# Side-chain changes in a minibinder against UPF0102 protein KC503_33610

The target is the UPF0102 protein KC503_33610 from Myxococcia, or possibly one domain of it.

Target sequence: MPADGPSTHERGRRGEQIAVDLLRQSGYRIVERNYRWAGGEIDIIAAEGDTLCFVEVRTRQDDERGDPLETVSAHKQRQIVRAARLYLADHDVGDSYVRFDVVGIVYEPEPRAVLIRGAFDAPSNW

Starting minibinder, 81 residues: SAMREFLRMFKQVRNDAQFLELLDKLYAMLAGMSEAELERFLEQFEALFGKDIPDEGLSPEEKMTKRYIKRIRYVIPAFVN

Co-folded model of the target and the binder:
């Protein structure tokens, strides 16, 4: 088995750090990382102006075989939304708007990150 | 009823620490409900608290209550499914 790259755990941390750096360069303020609740998690919670953004970080190393810039699956959206609802109950976020963003990380031909604001909508019963 | 029990607990909330304690009990109550019970609880909640009342003229206590209700409204649907 080849052993010449970082472990999966190290690549996950590296991808998340790349996303954090991109978000900061894009004017976001990082609020929290790796928020977890039973049945869901959110990779990054960040503020852009008056908007609280729940950010999913995706790479080719996820179990999905597709482009990390593809639409987040309905199942994954439900998990993210569930965790976001619990965050919003546990934290007073005032009159902030809420948005769901994605950072897609593509390593070839060279590492780059792409920010997709509003990658999917909040539920209609929000 | 579940709504009566919630209202009894909510009436006692005076600060964020007490609100977070309420949330823990509410989560346990909601997790024990069937889908039909959850839908009815949500319907009753919206009948009592669904109207958006402007901040003008509200006391500080009333504004605090309004904020807590908004936070609860976010979470009830998380227990559906």

The site centres on a target helix bearing Arg82, Arg85, Leu86, Leu88, Ala89 and Asp90, with Trp37 on a strand and Asp92 and Trp126 in loops. It is basic at one end, acidic at the other and largely nonpolar between. The starting binder meets it with Leu20, Leu23 and Tyr27 of helix 2, and Arg67, Arg71, Tyr74, Val75, Pro77 and Ala78 of helix 4.

Nothing here is measured: all structures and effects on binding are a model's predictions. Each trial changes the binder and compares the result with its parent, the incumbent, which is the best design so far.

## Trial 1: p.Asn81Gln

The change p.Asn81Gln can be regarded as neutral for predicted binding. The binder's last residue lies in a loop, where neither amide side chain makes a lasting contact with the target. The starting design remains the incumbent.

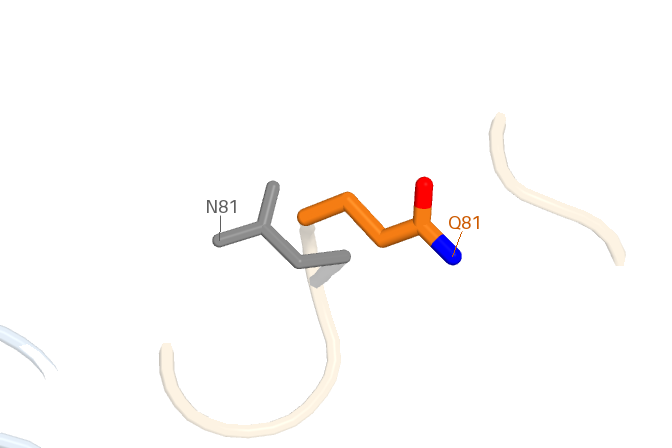
Close-up of p.Asn81Gln, with the old side chain gray and the new one orange; target residues, blue in other close-ups, are too distant to be drawn. The close-ups each come from a single predicted structure, whose polar contacts are dashed; the description keeps to bonds found in a majority of the models.

## Trial 2: p.Arg67His, p.Arg71Ser and p.Ala78Tyr

For p.Arg67His, p.Arg71Ser and p.Ala78Tyr together, the predicted effect on binding is strongly unfavorable. In the incumbent, Arg67 forms a salt bridge with target Asp92, Arg71 hydrogen-bonds to the backbone of target Ala89, and Ala78 lies against target Arg85. The variant gives up both positive charges, adds bulk and cannot be placed reliably on the target. The share of each change is unresolved.

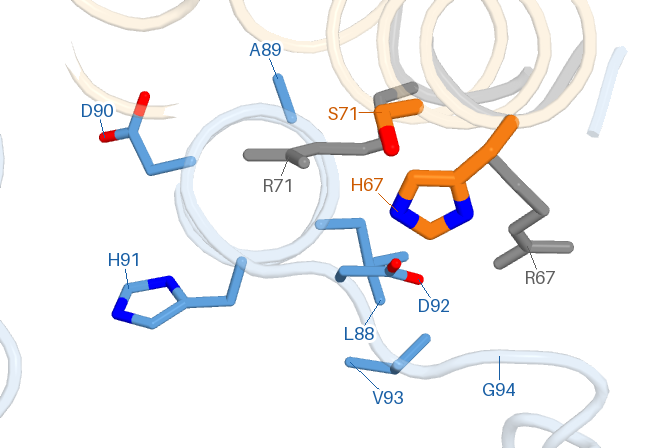
The changes p.Arg71Ser and p.Arg67His, overlaid on the earlier pose near target Ala89, Asp92 and Gly94.

## Trial 3: p.Arg67Met

In the mutant p.Arg67Met, modelled binding is greatly diminished. Besides pairing with target Asp92, Arg67 touches target Gly94 and hydrogen-bonds to its backbone. Methionine keeps much of the length but can form neither polar interaction, which probably explains why no dependable complex emerges.

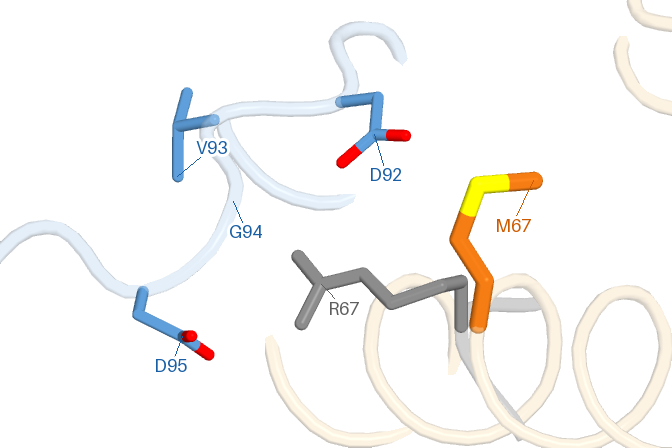
The change p.Arg67Met, overlaid on the earlier pose beside target Asp92 and Gly94.

## Trial 4: p.Leu23Ala, p.Arg67His and p.Lys70Glu

After p.Leu23Ala, p.Arg67His and p.Lys70Glu, predicted affinity stands far below that of the incumbent. Leu23 originally rests on target Ala89, while Lys70 in helix 4 only grazes target Gly94. The variant's placement is uncertain. Losing Arg67 could be enough, judging by trial 3, so little can be concluded about the other changes.

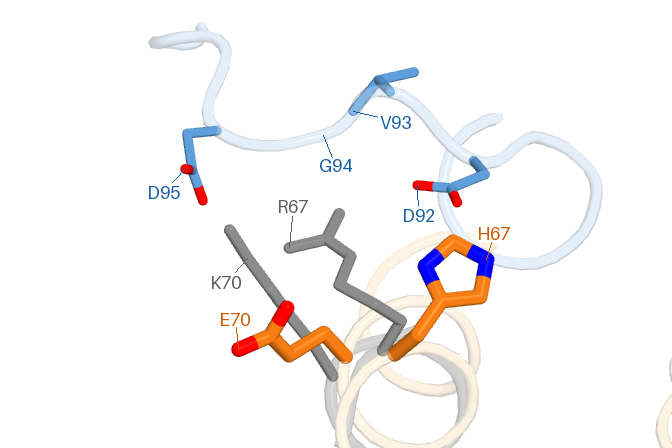
The changes p.Arg67His and p.Lys70Glu, overlaid on the earlier pose near target Asp92, Gly94 and Asp95.

## Trial 5: p.Tyr74Trp

The change p.Tyr74Trp amounts to a large downgrade in predicted binding. Tyr74 sits against target Leu88 and Trp126, and its backbone hydrogen-bonds to target Arg85. Tryptophan touches all of these residues but lacks the hydrogen bond. Its larger ring system may shift the helix, although the contacts alone hardly explain so large a loss.

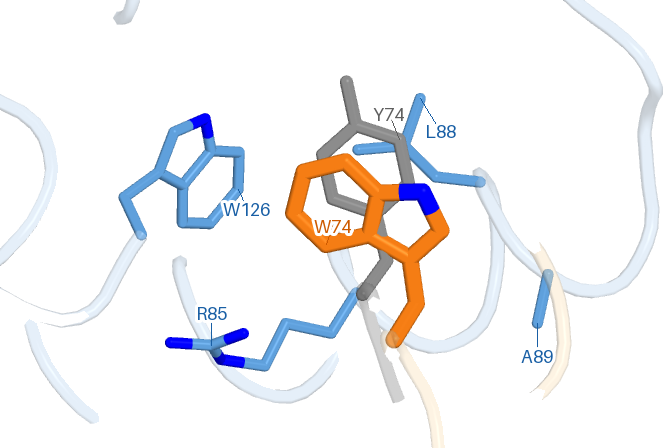
The change p.Tyr74Trp among target Arg85, Leu88, Ala89 and Trp126.

## Trial 6: p.Leu20Tyr, p.Arg67Phe and p.Tyr74Phe

The combination of p.Leu20Tyr, p.Arg67Phe and p.Tyr74Phe has a very unfavorable computed effect on binding. It enlarges the residue touching target Asp90, removes the charge facing target Asp92 and strips the hydroxyl from Tyr74. No reliable bound arrangement is found, and the missing arginine again confounds the other changes.

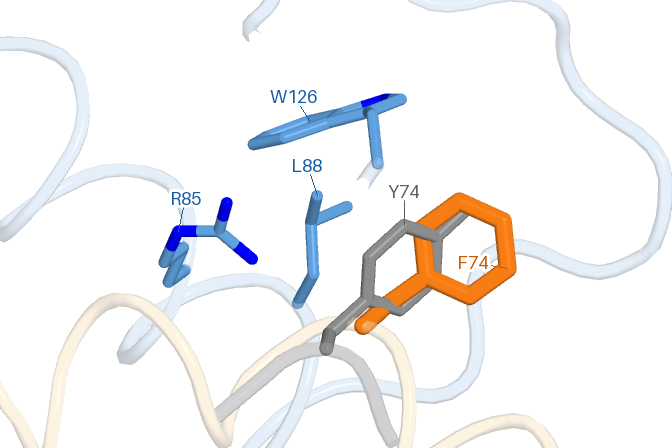
The change p.Tyr74Phe, overlaid on the earlier pose with target Arg85, Leu88 and Trp126.

## Trial 7: p.Tyr74Glu

The mutant p.Tyr74Glu shows sharply diminished predicted binding, and its position on the target is unresolved. Glutamate might seem a good partner for nearby target Arg85, but it removes the ring that covers target Leu88 and Trp126. A carboxylate is probably costly to bury against those nonpolar side chains.

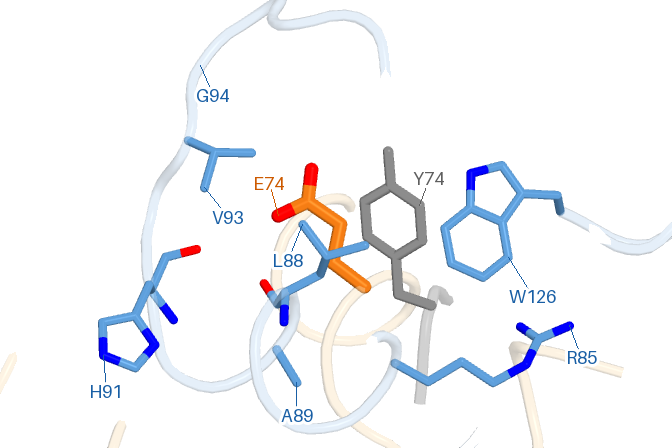
The change p.Tyr74Glu, overlaid on the earlier pose near target Arg85, Leu88 and Trp126.

## Trial 8: p.Tyr74His

Expected affinity after p.Tyr74His falls far below the incumbent's, with no trustworthy complex to inspect. Histidine is aromatic, but smaller and more polar than tyrosine. Together with the tryptophan result, this suggests that the surface formed by target Leu88 and Trp126 is selective about ring size and polarity.

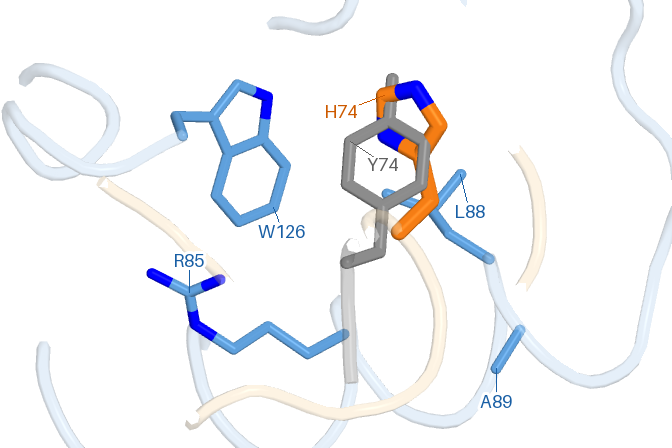
The change p.Tyr74His, overlaid on the earlier pose beside target Arg85, Leu88 and Trp126.

## Trial 9: p.Leu20Val, p.Tyr27Leu and p.Val75Ser

Taken together, p.Leu20Val, p.Tyr27Leu and p.Val75Ser are a major downgrade to modelled binding. In the incumbent, Tyr27 touches target Trp37 and Leu86 and hydrogen-bonds to target Asp90, which Leu20 also contacts. Val75 covers target Leu86 and Ala89. The variant has no settled placement, plausibly because it sheds both nonpolar surface and a hydrogen bond, but no single change can be blamed.

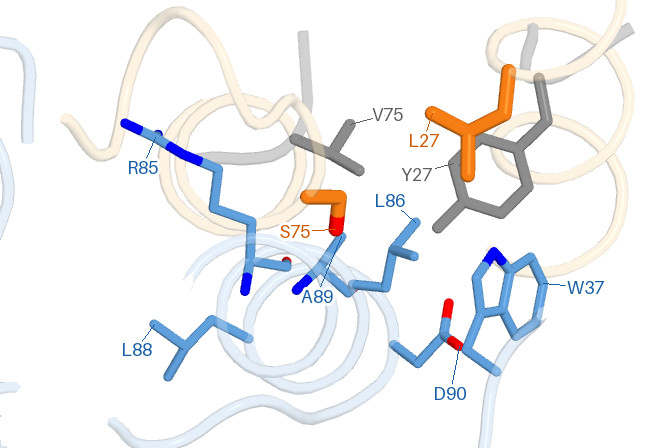
The changes p.Tyr27Leu and p.Val75Ser, overlaid on the earlier pose with target Trp37, Leu86, Ala89 and Asp90.

## Trial 10: p.Asp55Glu

For p.Asp55Glu, the predicted effect on binding is essentially null. This loop residue keeps its charge, gains a methylene group and has no persistent target contact in either form. The starting design is still the incumbent.

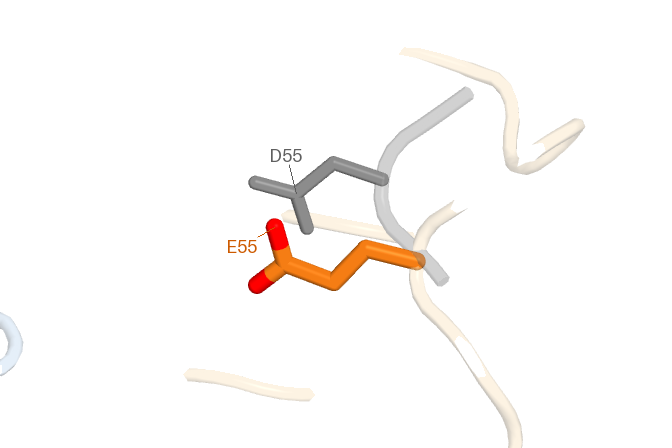
The change p.Asp55Glu, with no target residue near enough to be drawn.

## Trial 11: p.Tyr27Lys

In the mutant p.Tyr27Lys, predicted binding is enhanced. Lysine keeps the contact with target Leu86, loses that with Trp37 and replaces the hydrogen bond to Asp90 with a salt bridge. The charge pair is the likely source of the gain. Elsewhere, binder Val75 leaves target Leu86, and the backbone hydrogen bond to target Arg82 passes from binder Ala78 to Val80. This variant becomes the incumbent.

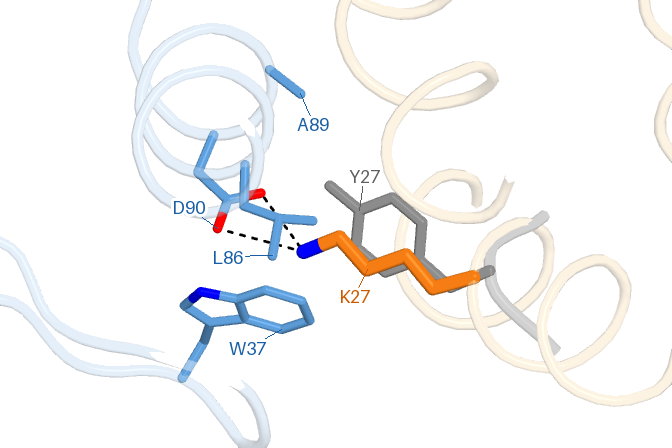
The change p.Tyr27Lys with target Trp37, Leu86, Ala89 and Asp90.

## Trial 12: p.Arg71Gln

Computed affinity after p.Arg71Gln stands far below that of the new incumbent. There, Arg71 hydrogen-bonds to the backbone of target Ala89 and Asp90 and lies against Asp92. Glutamine is shorter and neutral, so it probably serves these carbonyls and their acidic surroundings poorly. The model cannot position this variant with confidence.

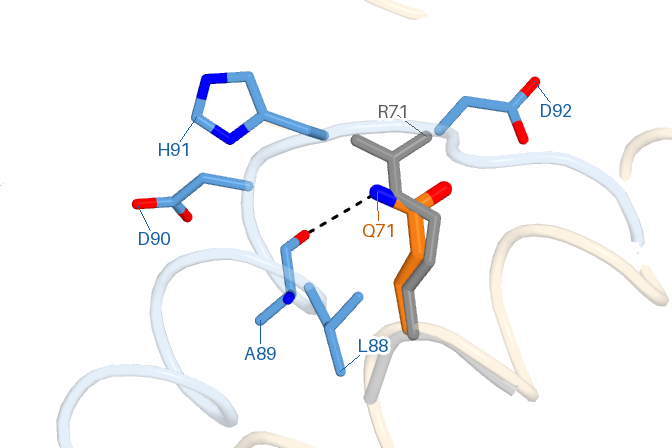
The change p.Arg71Gln near target Ala89, Asp90 and Asp92.

## Trial 13: p.Tyr74Phe

On its own, p.Tyr74Phe is a downgrade to predicted binding. Phenylalanine still meets target Leu88 and Trp126, but touches Arg85 without the backbone hydrogen bond. The bond to target Arg82 also returns from binder Val80 to Ala78. Since only the hydroxyl is removed, it may help seat the ring, although it has no evident partner.

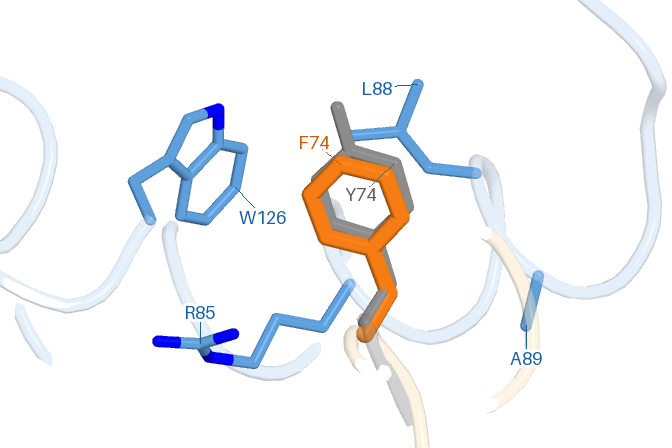
The change p.Tyr74Phe among target Arg85, Leu88, Ala89 and Trp126.

## Trial 14: p.Lys27Gln

The modelled effect of p.Lys27Gln on binding is strongly unfavorable, and no reliable complex results. Glutamine can donate hydrogen bonds, but has neither lysine's charge for target Asp90 nor tyrosine's broad surface for target Trp37 and Leu86. Polarity alone appears insufficient here.

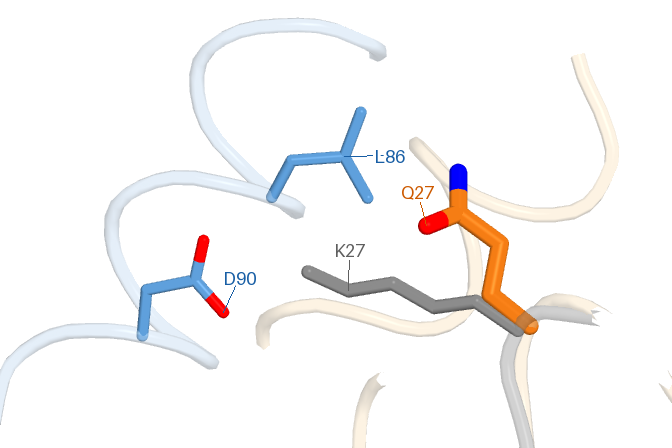
The change p.Lys27Gln, overlaid on the earlier pose beside target Leu86 and Asp90.

## Trial 15: p.Ala17Glu, p.Pro77Gln and p.Asn81Tyr

In the mutant carrying p.Ala17Glu, p.Pro77Gln and p.Asn81Tyr, predicted binding is enhanced. Where proline only leans on target Arg85, Gln77 also hydrogen-bonds to it and to the backbone of target Asn125. Asn81 merely brushes target Arg82, whereas Tyr81 bonds to it through its own backbone and rests against Asn125. Position 17 in helix 2 makes no stable contact before or after.

Binder Tyr74 now lies against target Arg85 and Ala89 but loses its backbone hydrogen bond. Arg71 loses its bond to target Asp90, and Val75 leaves target Ala89. The new contacts at positions 77 and 81 plausibly outweigh these losses, though no change is tested alone. All three pass into the new incumbent.

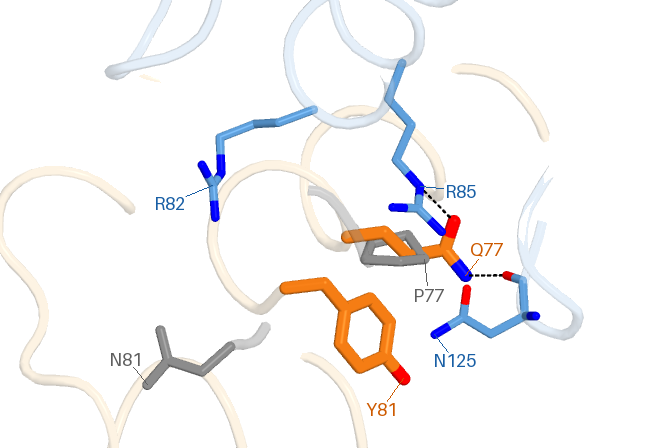
The changes p.Pro77Gln and p.Asn81Tyr with target Arg82, Arg85 and Asn125.

## Trial 16: p.Lys27Tyr

Predicted affinity after the reversion p.Lys27Tyr stands below that of the incumbent. Both residues touch target Trp37 in this background, but the salt bridge with target Asp90 reverts to a hydrogen bond, and binder Tyr74 loses contact with target Ala89. This agrees with trial 11 and supports charge as lysine's advantage.

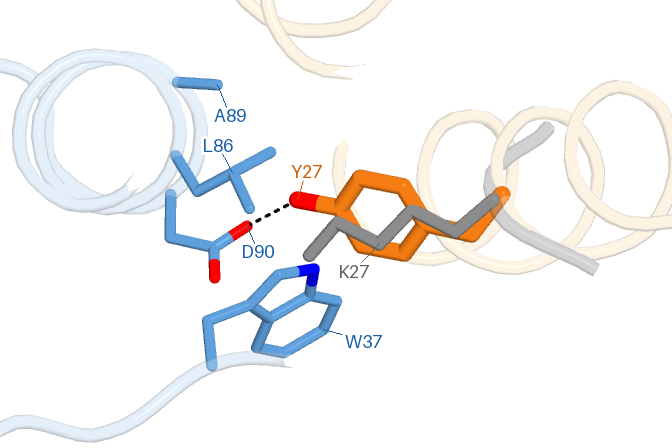
The change p.Lys27Tyr with target Trp37, Leu86, Ala89 and Asp90.

## Trial 17: p.Leu23Tyr, p.Lys27Leu and p.Tyr74Thr

The set p.Leu23Tyr, p.Lys27Leu and p.Tyr74Thr represents a severe downgrade in expected binding. It adds bulk opposite target Ala89, removes the charge paired with Asp90 and takes the ring away from Leu88 and Trp126. Any of these could contribute, and the bound geometry is too uncertain to separate them.

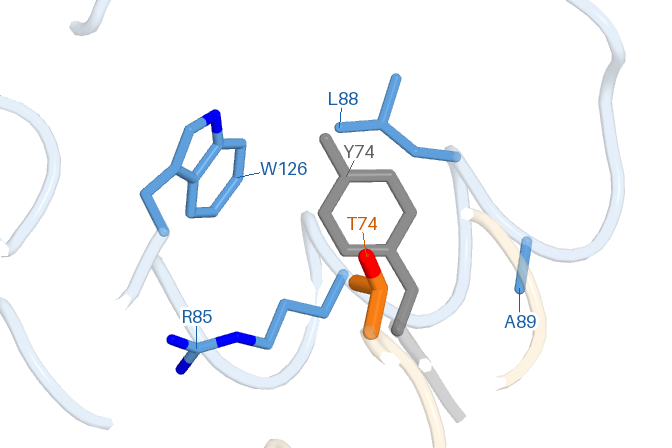
The change p.Tyr74Thr, overlaid on the earlier pose near target Arg85, Leu88 and Trp126.

## Trial 18: p.Arg67Asn, p.Tyr74Met and p.Tyr81Ser

For p.Arg67Asn, p.Tyr74Met and p.Tyr81Ser, the predicted effect on binding is unfavorable. Asn67 holds target Asp92 by a hydrogen bond in place of the salt bridge. Met74 keeps target Arg85 but loses Leu88, Ala89 and Trp126. Ser81 retains the backbone bond to target Arg82 but leaves Asn125, while binder Val75 regains target Leu86. Each changed position keeps part of its role, which may limit the combined loss.

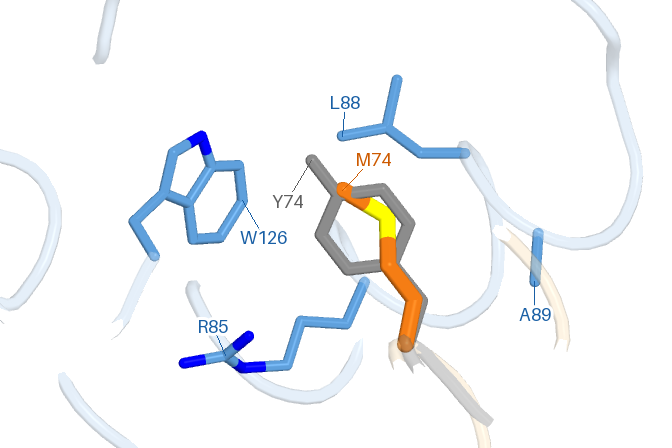
The change p.Tyr74Met among target Arg85, Leu88, Ala89 and Trp126.

## Trial 19: p.Arg71Gln, p.Gln77Glu and p.Ala78Glu

In the mutant with p.Arg71Gln, p.Gln77Glu and p.Ala78Glu, computed binding is greatly diminished. Gln77 and Ala78 face the basic end of the site, at target Arg82 and Arg85, where glutamates might be expected to pair. Yet no credible complex is obtained. Because p.Arg71Gln alone is very costly in trial 12, the effect of the glutamates remains unknown.

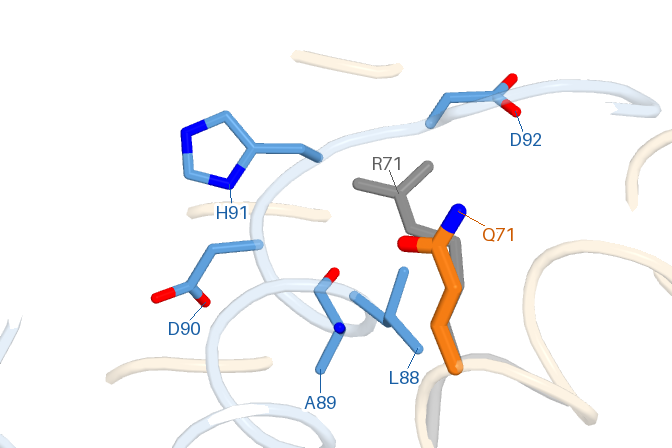
The change p.Arg71Gln, overlaid on the earlier pose with target Ala89, Asp90 and Asp92.

## The final design and what the target favors

The best design comes from trial 15 and carries p.Ala17Glu, p.Tyr27Lys, p.Pro77Gln and p.Asn81Tyr. Its predicted binding is far better than that of the starting design, and its interface is modelled with confidence.

Final sequence: SAMREFLRMFKQVRNDEQFLELLDKLKAMLAGMSEAELERFLEQFEALFGKDIPDEGLSPEEKMTKRYIKRIRYVIQAFVY

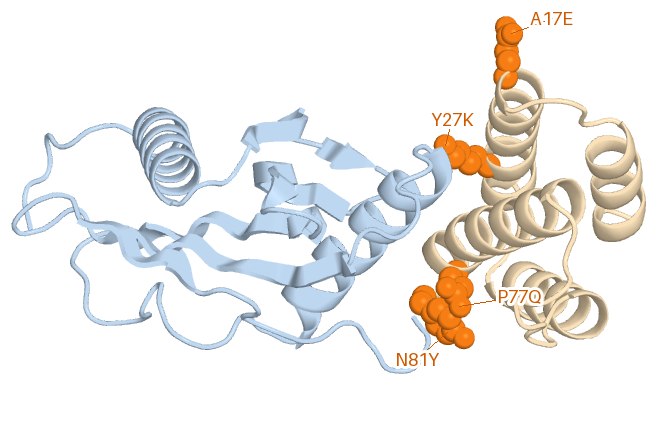
The final complex, with the target pale blue, the binder pale orange and side chains that differ from the start as orange spheres.

At the acidic end of the site, the predictions favor long, positively charged binder side chains: Lys27 for target Asp90, Arg67 for Asp92 and Arg71 for the backbone of Ala89. A single neutral replacement at each position weakens predicted binding.

In the nonpolar middle, they favor tyrosine at binder position 74, against target Leu88 and Trp126. Phenylalanine is worse there, and tryptophan, histidine and glutamate are far worse. Binder Leu20, Leu23 and Ala78 supply the surrounding packing, though their individual importance is untested.

Near target Arg82, Arg85 and Asn125, the predictions favor a hydrogen-bonding Gln77 and an aromatic Tyr81, with evidence only for the set that includes Glu17. Conservative changes to loop residues without target contacts offer little. The changes to avoid are those that remove positive charge at binder positions 27, 67 or 71, or replace the tyrosine at 74.